Student: A histidine sits in a loop just past a helix on our target, an NTPase from a Cloacimonadota bacterium. How does a 77-residue minibinder meet that surface?

Target: MNNILITGYPGVGKTTLINKIKEKLSCKSDGFYTHEKREKGRRTGFYITDFCGNQMVMADVNLETQYRVSKYGVNIDAFEKIGVNALERGLKHADIIIIDEIGKMEMFSKKFCSVLMKVLDSEKPVLATIKKRDCKLTAQIKARHDVKIYEITVDNRYEMLRTILGQIEKI

Starting binder: MKIELIEYKNSVGLIMEDEKTGKYYVFKVYKVDNKYKIQTLIVDGDISYEKEITEKEYKKLKKIFKKLFREDRRLRR

Modelled complex:
């Protein structure tokens, strides 16, 4: 089992956990993460950032696109330019691929869904966060024989860090 | 309920979609390191219930998953 997926309710600390795990890895990692874009203390969107420091606005309240999640319009092209490229690069060169998050915004991209399946099918270790409420694709991912899923809660976050690091060492 | 089956050499996954609510329920039974396990990935917060099971239970659960899938396909024809 070389695909380790972390799930949990929004705001429970999934991103914090995956970042703490990354800080403790000594091997070469690649992938992408998302984080809040804030203006005057108010969340207005999301950035996508790869492990080389490339960053673009992935979603914004002011984006007028057909792809929307809540009040945010999603820039699929920006996501693909940073995120899909990071996964393709990771498949070639990384010791572990890290994804934050396999979520609704990201899954608007058919390119992402395609390369994600290649990443999961590969022998490369994968550490990812995945949305809690399933759609067809996330349910299929969670049912894979090569996927191990950990749910984090406010009560288990510290224990989960040690547990997941132990699983990565076994890969 | 709409049922899908994902079958591998040492595992069977069952995906159930409640079409009225859009909720998904995911179960998988698998063999790993000479042990047999079931994992339940339930919607609404509590995803991971994992339990070691016997080989007999594993074989029985695989049959149940496949029967549910076949009966769902018959009802949808």
């Amino acid at each position: 089992m070389n695909n380790i997926l972390i799930t949990g309710y929004p705001g429970v600390g999934k991103t914090t956990l995956i970042n703490k795990i990354k800080e403790k890895l000594s091997c070469k990692s690649d992938g992408f993460y998302t984080h809040e874009k804030r203006e005057k203390g108010r969340r207005t969107g999301f950035y996508i950032t790869d492990f080389c420091g490339n960053q673009m606005v992935m979603a914004d309240v002011n984006l007028e696109t057909q792809y929307r999640v809540s009040k945010y319009g999603v820039n699929i092209d920006a996501f693909e330019k940073i995120g899909v490229n990071a996964l393709e690069r990771g498949l070639k060169h990384a010791d572990i691929i890290i994804i934050d998050e396999i979520g609704k915004m990201e899954m608007f991209s058919k390119k992402f869904c395609s390369v994600l399946m290649k990443v999961l099918d590969s022998e490369k270790p994968v550490l990812a966060t995945i949305k809690k409420r399933d759609c067809k694709l996330t349910a299929q991912i969670k049912a894979r024989h090569d996927v191990k899923i950990y749910e984090i809660t406010v009560d288990n976050r510290y224990e989960m860090l040690r547990t997941i690091l132990g699983q990565i060492e076994k890969i | 309920m709409k049922i899908e089956l994902i079958e591998y050499k040492n595992s069977v996954g069952l995906i159930m979609e409640d079409e009225k609510t859009g909720k998904y329920y995911v179960f998988k039974v698998y063999k790993v390191d000479n042990k047999y396990k079931i994992q339940t990935l339930i919607v609404d917060g509590d995803i991971s219930y994992e339990k070691e099971i016997t080989e007999k239970e594993y074989k029985k659960l695989k049959k149940i998953f496949k029967k549910l899938f076949r009966e769902d396909r018959r009802l949808r024809r």

Tutor: Its strands lie against that loop, around target His145, against the helix carrying target Lys136 to Ala143, and along the strand carrying target Lys148 to Glu151. Every structure and effect on binding here is a computed judgment, with nothing measured. Each design changes the best binder so far, which we call the reference.

Student: Are Val32Glu, Asn34Gly and Asp44Glu together harmful or helpful to the complex?

Tutor: Helpful, by prediction, so this becomes the reference. Val32, in the third strand, has no steady contact, whereas Glu32 forms a salt bridge with target Lys148. Loop residue 44 trades a backbone hydrogen bond to target Tyr9 for a salt bridge with target Arg133. Position 34 makes no steady contact either way. Pairing acids with these basic residues plausibly helps, though no change is isolated.

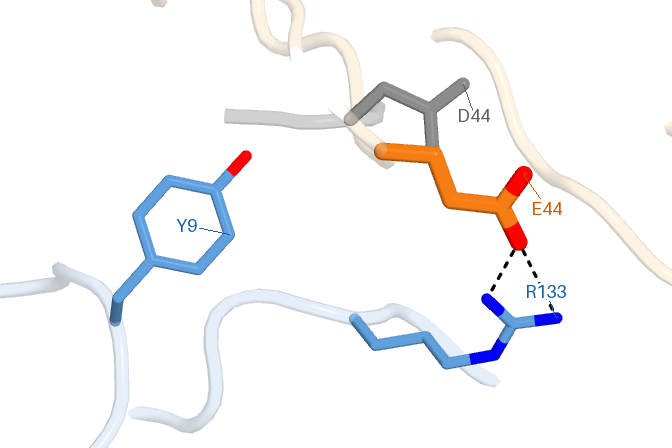
Asp44Glu near target Tyr9 and Arg133, with the old side chain gray, the new one orange and target residues blue. Here and below, any dashes link polar atoms that lie close in one sampled model; some don't hold up in repeat predictions, and the text doesn't count them.

Student: If Glu4Gln, Tyr8Arg and Ser48Pro were the only differences from the reference, would binding remain the same?

Tutor: No, it is predicted to fall sharply, with no reliable placement of the binder. In the reference's first strand, Glu4 pairs with target Lys136 and Tyr8 rests on target His145. Fifth-strand Ser48 hydrogen-bonds to target Glu151. Glutamine removes the charge, arginine adds a positive one near a basic surface, and proline lacks a backbone NH. Any could contribute.

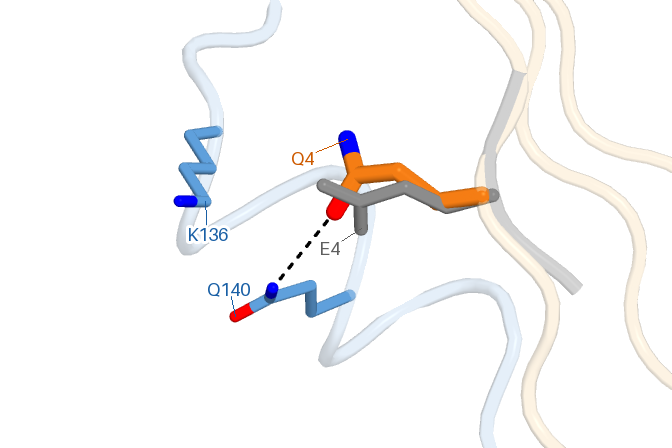
Glu4Gln beside target Lys136 and Gln140.

Student: Would Glu4Asp, Lys28Arg and Ile42Val likely compromise the binder's hold?

Tutor: Yes, severely: the prediction finds no convincing arrangement. Third-strand Lys28 normally hydrogen-bonds to the backbone of target Lys142, Arg144 and Val147, where arginine's broad tip may fit poorly. Aspartate may fall short of target Lys136. Ile42 bonds to target Lys132 through its backbone, which valine could in principle do too.

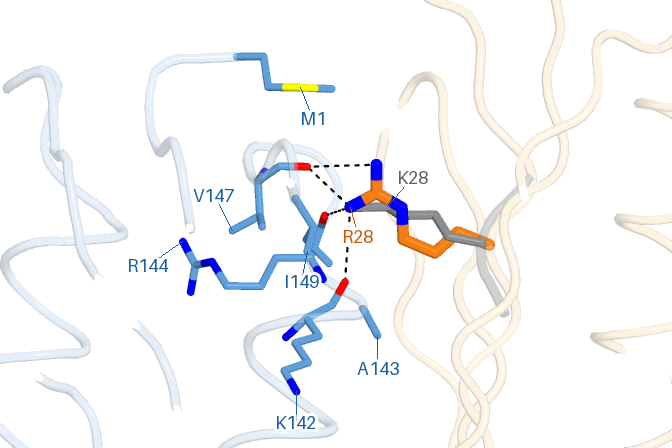
Lys28Arg among target Lys142, Ala143, Arg144 and Val147.

Student: Were the binder to carry Asn10Tyr, how would it fare?

Tutor: Likely better than the reference, which it replaces. Neither side chain at this loop position touches the target steadily, so the contacts don't explain the predicted gain.

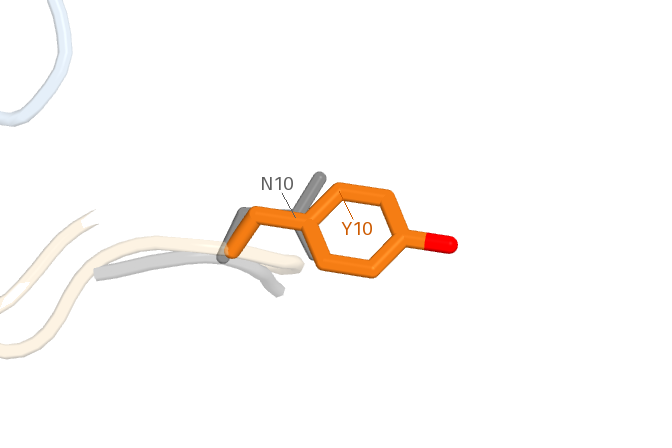
Asn10Tyr, with no target residue close enough to draw.

Student: Do Gly13Asp, Leu41Ala and Glu44Ala compromise recognition of the target?

Tutor: Yes, predicted recognition suffers badly, leaving no trustworthy complex. Second-strand Gly13 just grazes target Ala143, so aspartate may be crowded there. The alanines also remove side chains that lie against target Lys142 and Ile149, for fourth-strand Leu41, and pair with target Arg133, for Glu44. The blame can't be divided.

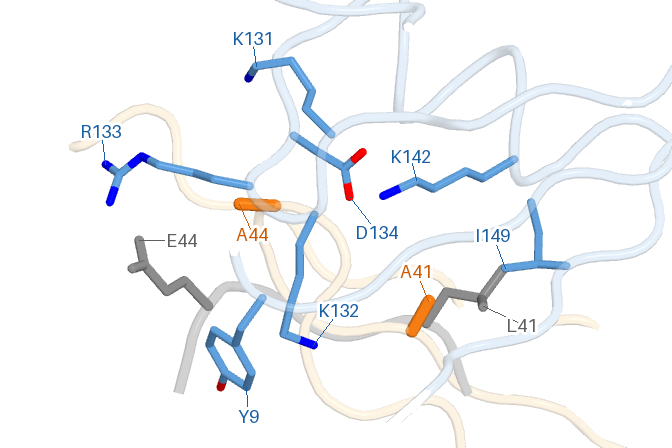
Leu41Ala and Glu44Ala, superimposed on the reference, near target Arg133, Lys142 and Ile149.

Student: Is the design with Gln39Leu, Asp46Ser and Glu50Asp predicted to be the better binder?

Tutor: Yes, predicted better, and we carry it forward. Fourth-strand residue 39 gives up a hydrogen bond to the backbone of target Ile149 and only brushes the surface. In the fifth strand, residue 46 loses backbone bonds to target Tyr9 and Lys132, while Asp50 keeps the salt bridge to target Lys148. Those losses hardly explain a gain, but removing Asp46 may ease repulsion from target Glu151.

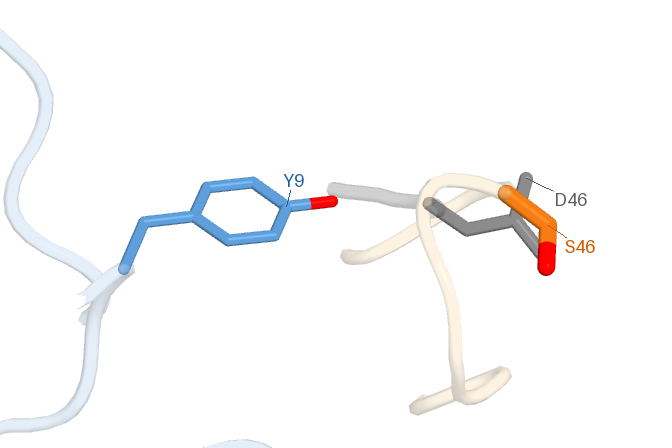
Asp46Ser near target Tyr9.

Student: Is Tyr8Gln harmful or helpful?

Tutor: Neither; it is predicted to be roughly neutral, and the reference stays. Glutamine lies against target His145 as tyrosine does, suggesting this contact needs no aromatic ring.

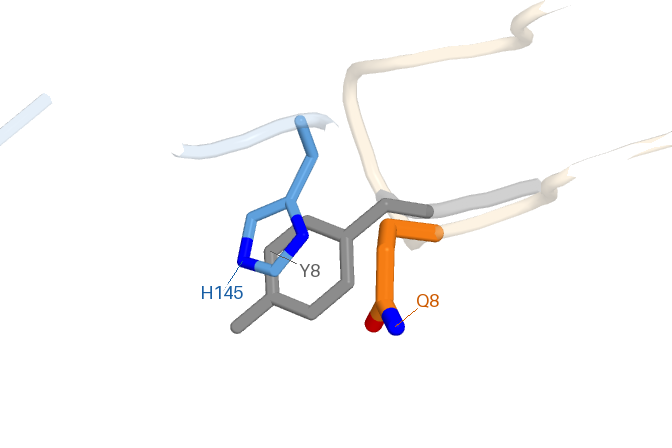
Tyr8Gln beside target His145.

Student: With only Tyr24Asn, Leu39Tyr and Gly45Met changed, would binding remain the same?

Tutor: No, computed binding drops steeply and the binder shifts. Third-strand Tyr24 covers target Asp134, Cys135, Lys136 and Ala139, and hydrogen-bonds to that lysine's backbone. The smaller asparagine keeps none of this. Tyr39 settles against target Lys142 and Ile149, and loop residue 45 has no steady contact before or after. Losing the ring at 24 is a plausible cause, though unproven.

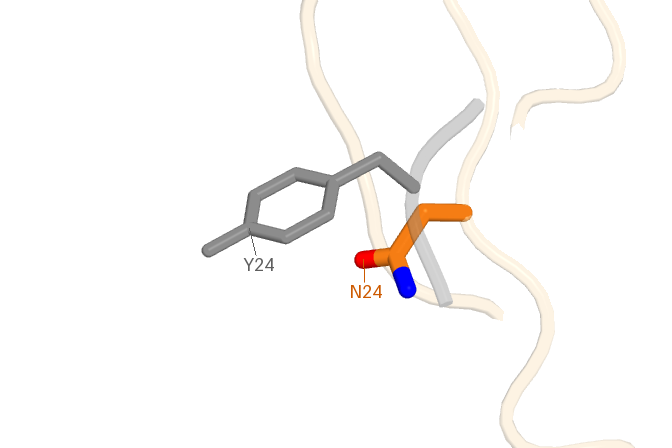
Tyr24Asn with the two binders superimposed and no target residue close enough to draw.

Student: Would Ile6Leu, Tyr8Gln and Ser11Gly likely compromise the hold?

Tutor: Unlikely; the modelled hold tightens, giving a new reference. First-strand residue 6 keeps target Ala143 and exchanges target Gln140 for Arg144. Gln8 now touches target Arg144 too and hydrogen-bonds to the backbone of target His145. Residue 11 largely withdraws from that histidine, while binder Tyr10 and Tyr30 move against it. Since Tyr8Gln alone is neutral, the gain probably needs one or both companions, perhaps because glycine makes room.

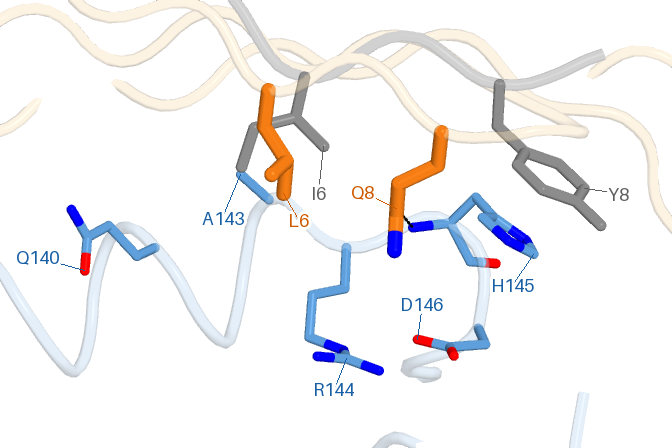
Ile6Leu and Tyr8Gln near target Gln140, Ala143, Arg144 and His145.

Student: Were the binder to carry Tyr10Phe, Tyr24Trp and Ser46Gly, how would it fare?

Tutor: Likely far worse than the reference, with no dependable predicted position. Phenylalanine keeps a ring for target His145, but tryptophan lacks Tyr24's hydroxyl and may be too bulky at the start of the target helix. Glycine removes the hydroxyl of Ser46, which by now hydrogen-bonds to target Lys132 and Glu151.

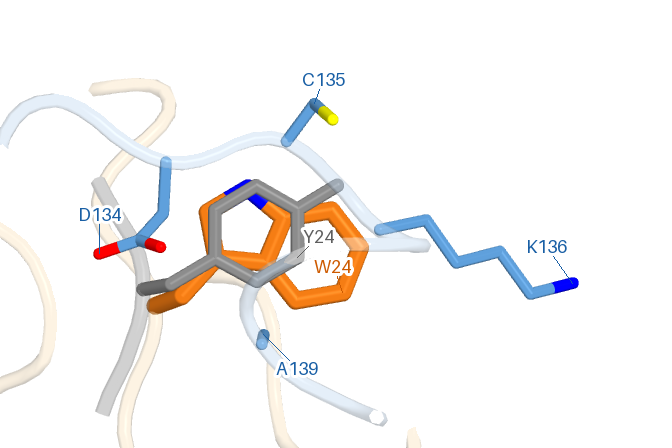
Tyr24Trp beside target Asp134, Cys135, Lys136 and Ala139.

Student: Do Gly11Pro, Tyr24Met and Asp50Leu compromise recognition?

Tutor: Yes, greatly; the computed complex becomes too uncertain to read. Proline may distort the second strand near target His145, methionine lacks Tyr24's flat ring and hydroxyl, and leucine cannot replace Asp50's salt bridge with target Lys148.

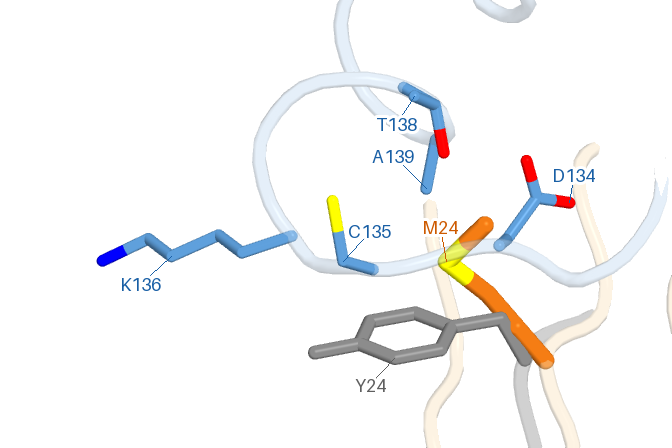
Tyr24Met, superimposed on the reference, near target Asp134, Cys135, Lys136 and Ala139.

Student: Is the design with Leu6Phe, Gly11Ser and Tyr24Val predicted to bind better?

Tutor: No, predicted much worse, without a credible binding arrangement. Phenylalanine may crowd target Ala143 and Arg144, and valine is probably too short to cover Tyr24's patch. Serine at 11 is compatible with earlier references, so it seems a weaker suspect.

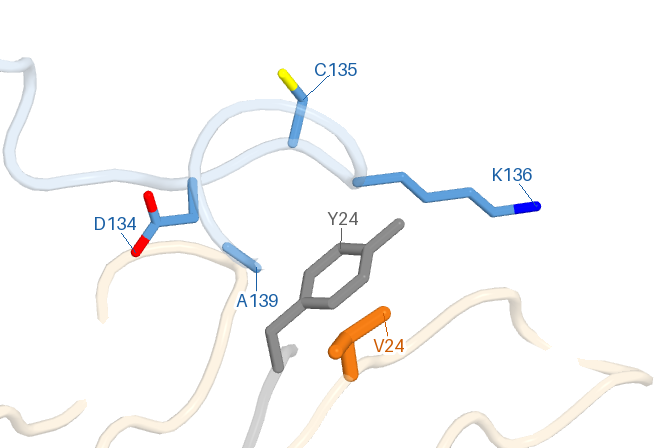
Tyr24Val beside target Asp134, Cys135, Lys136 and Ala139.

Student: Are Glu4Gln, Gly11Val and Ile15Glu harmful or helpful?

Tutor: Very harmful in the prediction, which cannot place the binder with confidence. Second-strand Ile15 covers target Ala139, Gln140 and Ala143, where glutamate would probably bury an unpaired charge. Gln4 cannot form the salt bridge to target Lys136, and Val11 may crowd target His145.

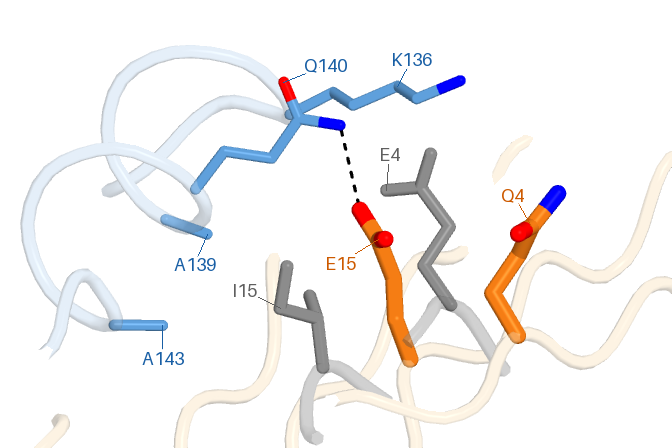
Ile15Glu and Glu4Gln near target Lys136, Ala139, Gln140 and Ala143.

Student: If Glu4Ala, Glu44Ile and Asp50Glu were the only differences, would binding remain the same?

Tutor: No, a large decrease is predicted. Ala4 loses the salt bridge to target Lys136 and the hydrogen bond to target Gln140. Residue 44 gives up only a glancing contact with target Lys132, and Glu50 still pairs with target Lys148, so position 4 is the likeliest cause. Binder Ile47 also loses its contacts with target Ile149 and Glu151.

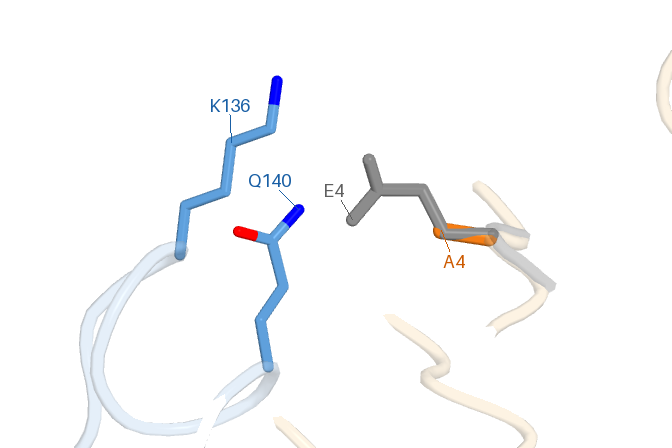
Glu4Ala beside target Lys136 and Gln140.

Student: Would Leu41Ile likely compromise the hold?

Tutor: Yes, the predicted hold is far weaker. Leu41 has no steady target contact in this reference, while Ile41 touches target Asp134, Ala139 and Lys142 with the binder docked differently. Leucine's particular shape may support the original fit. Fresh contacts need not mean an improvement.

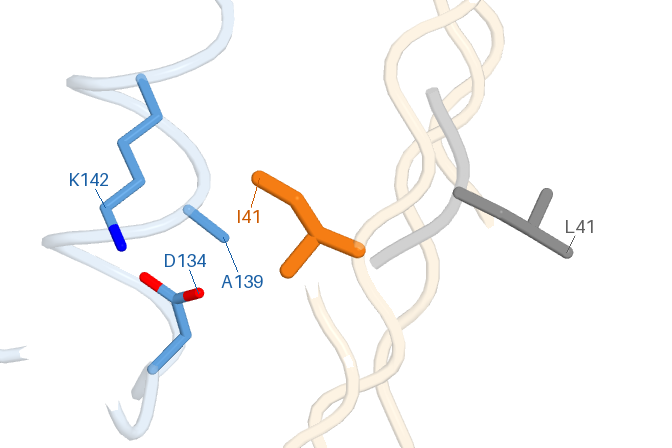
Leu41Ile, with the two binders superimposed, near target Asp134, Ala139 and Lys142.

Student: Which design comes out best overall?

Tutor: The reference that gains Ile6Leu, Tyr8Gln and Ser11Gly. It also retains Asn10Tyr, Val32Glu, Asn34Gly, Gln39Leu, Asp44Glu, Asp46Ser and Glu50Asp. It is predicted to bind far better than the start, through a confidently modelled interface.

Final binder: MKIELLEQKYGVGLIMEDEKTGKYYVFKVYKEDGKYKILTLIVEGSISYDKEITEKEYKKLKKIFKKLFREDRRLRR

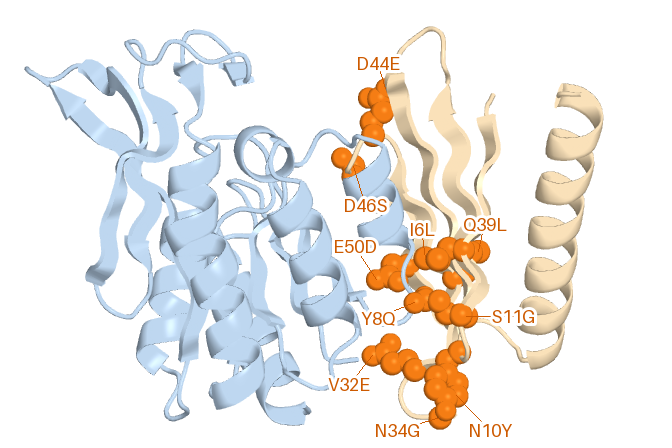
The whole final complex, with the target pale blue, the binder pale orange and side chains differing from the start as orange spheres.

Student: So what does this target want from a binder?

Tutor: The predictions favor nonpolar side chains at binder positions 6, 15 and 26, over the helix face around target Ala139 and Ala143, with Tyr24 at the helix's start. They favor acids at the edges: Glu4 for target Lys136, and aspartate or glutamate at 50 for target Lys148. Binder Lys28 supplies hydrogen bonds to the backbone past the helix, while Gln8, Tyr10 and Tyr30 surround target His145, with little bulk at 11. Binder Ser46 and Ile47 hold the strand at target Glu151.

They argue against isoleucine at 41, charge at 13 or 15, proline in the contacting strands, and replacing Glu4, Tyr24 or Lys28. Only the warning about 41 rests on an isolated change; the others are inferred from combinations.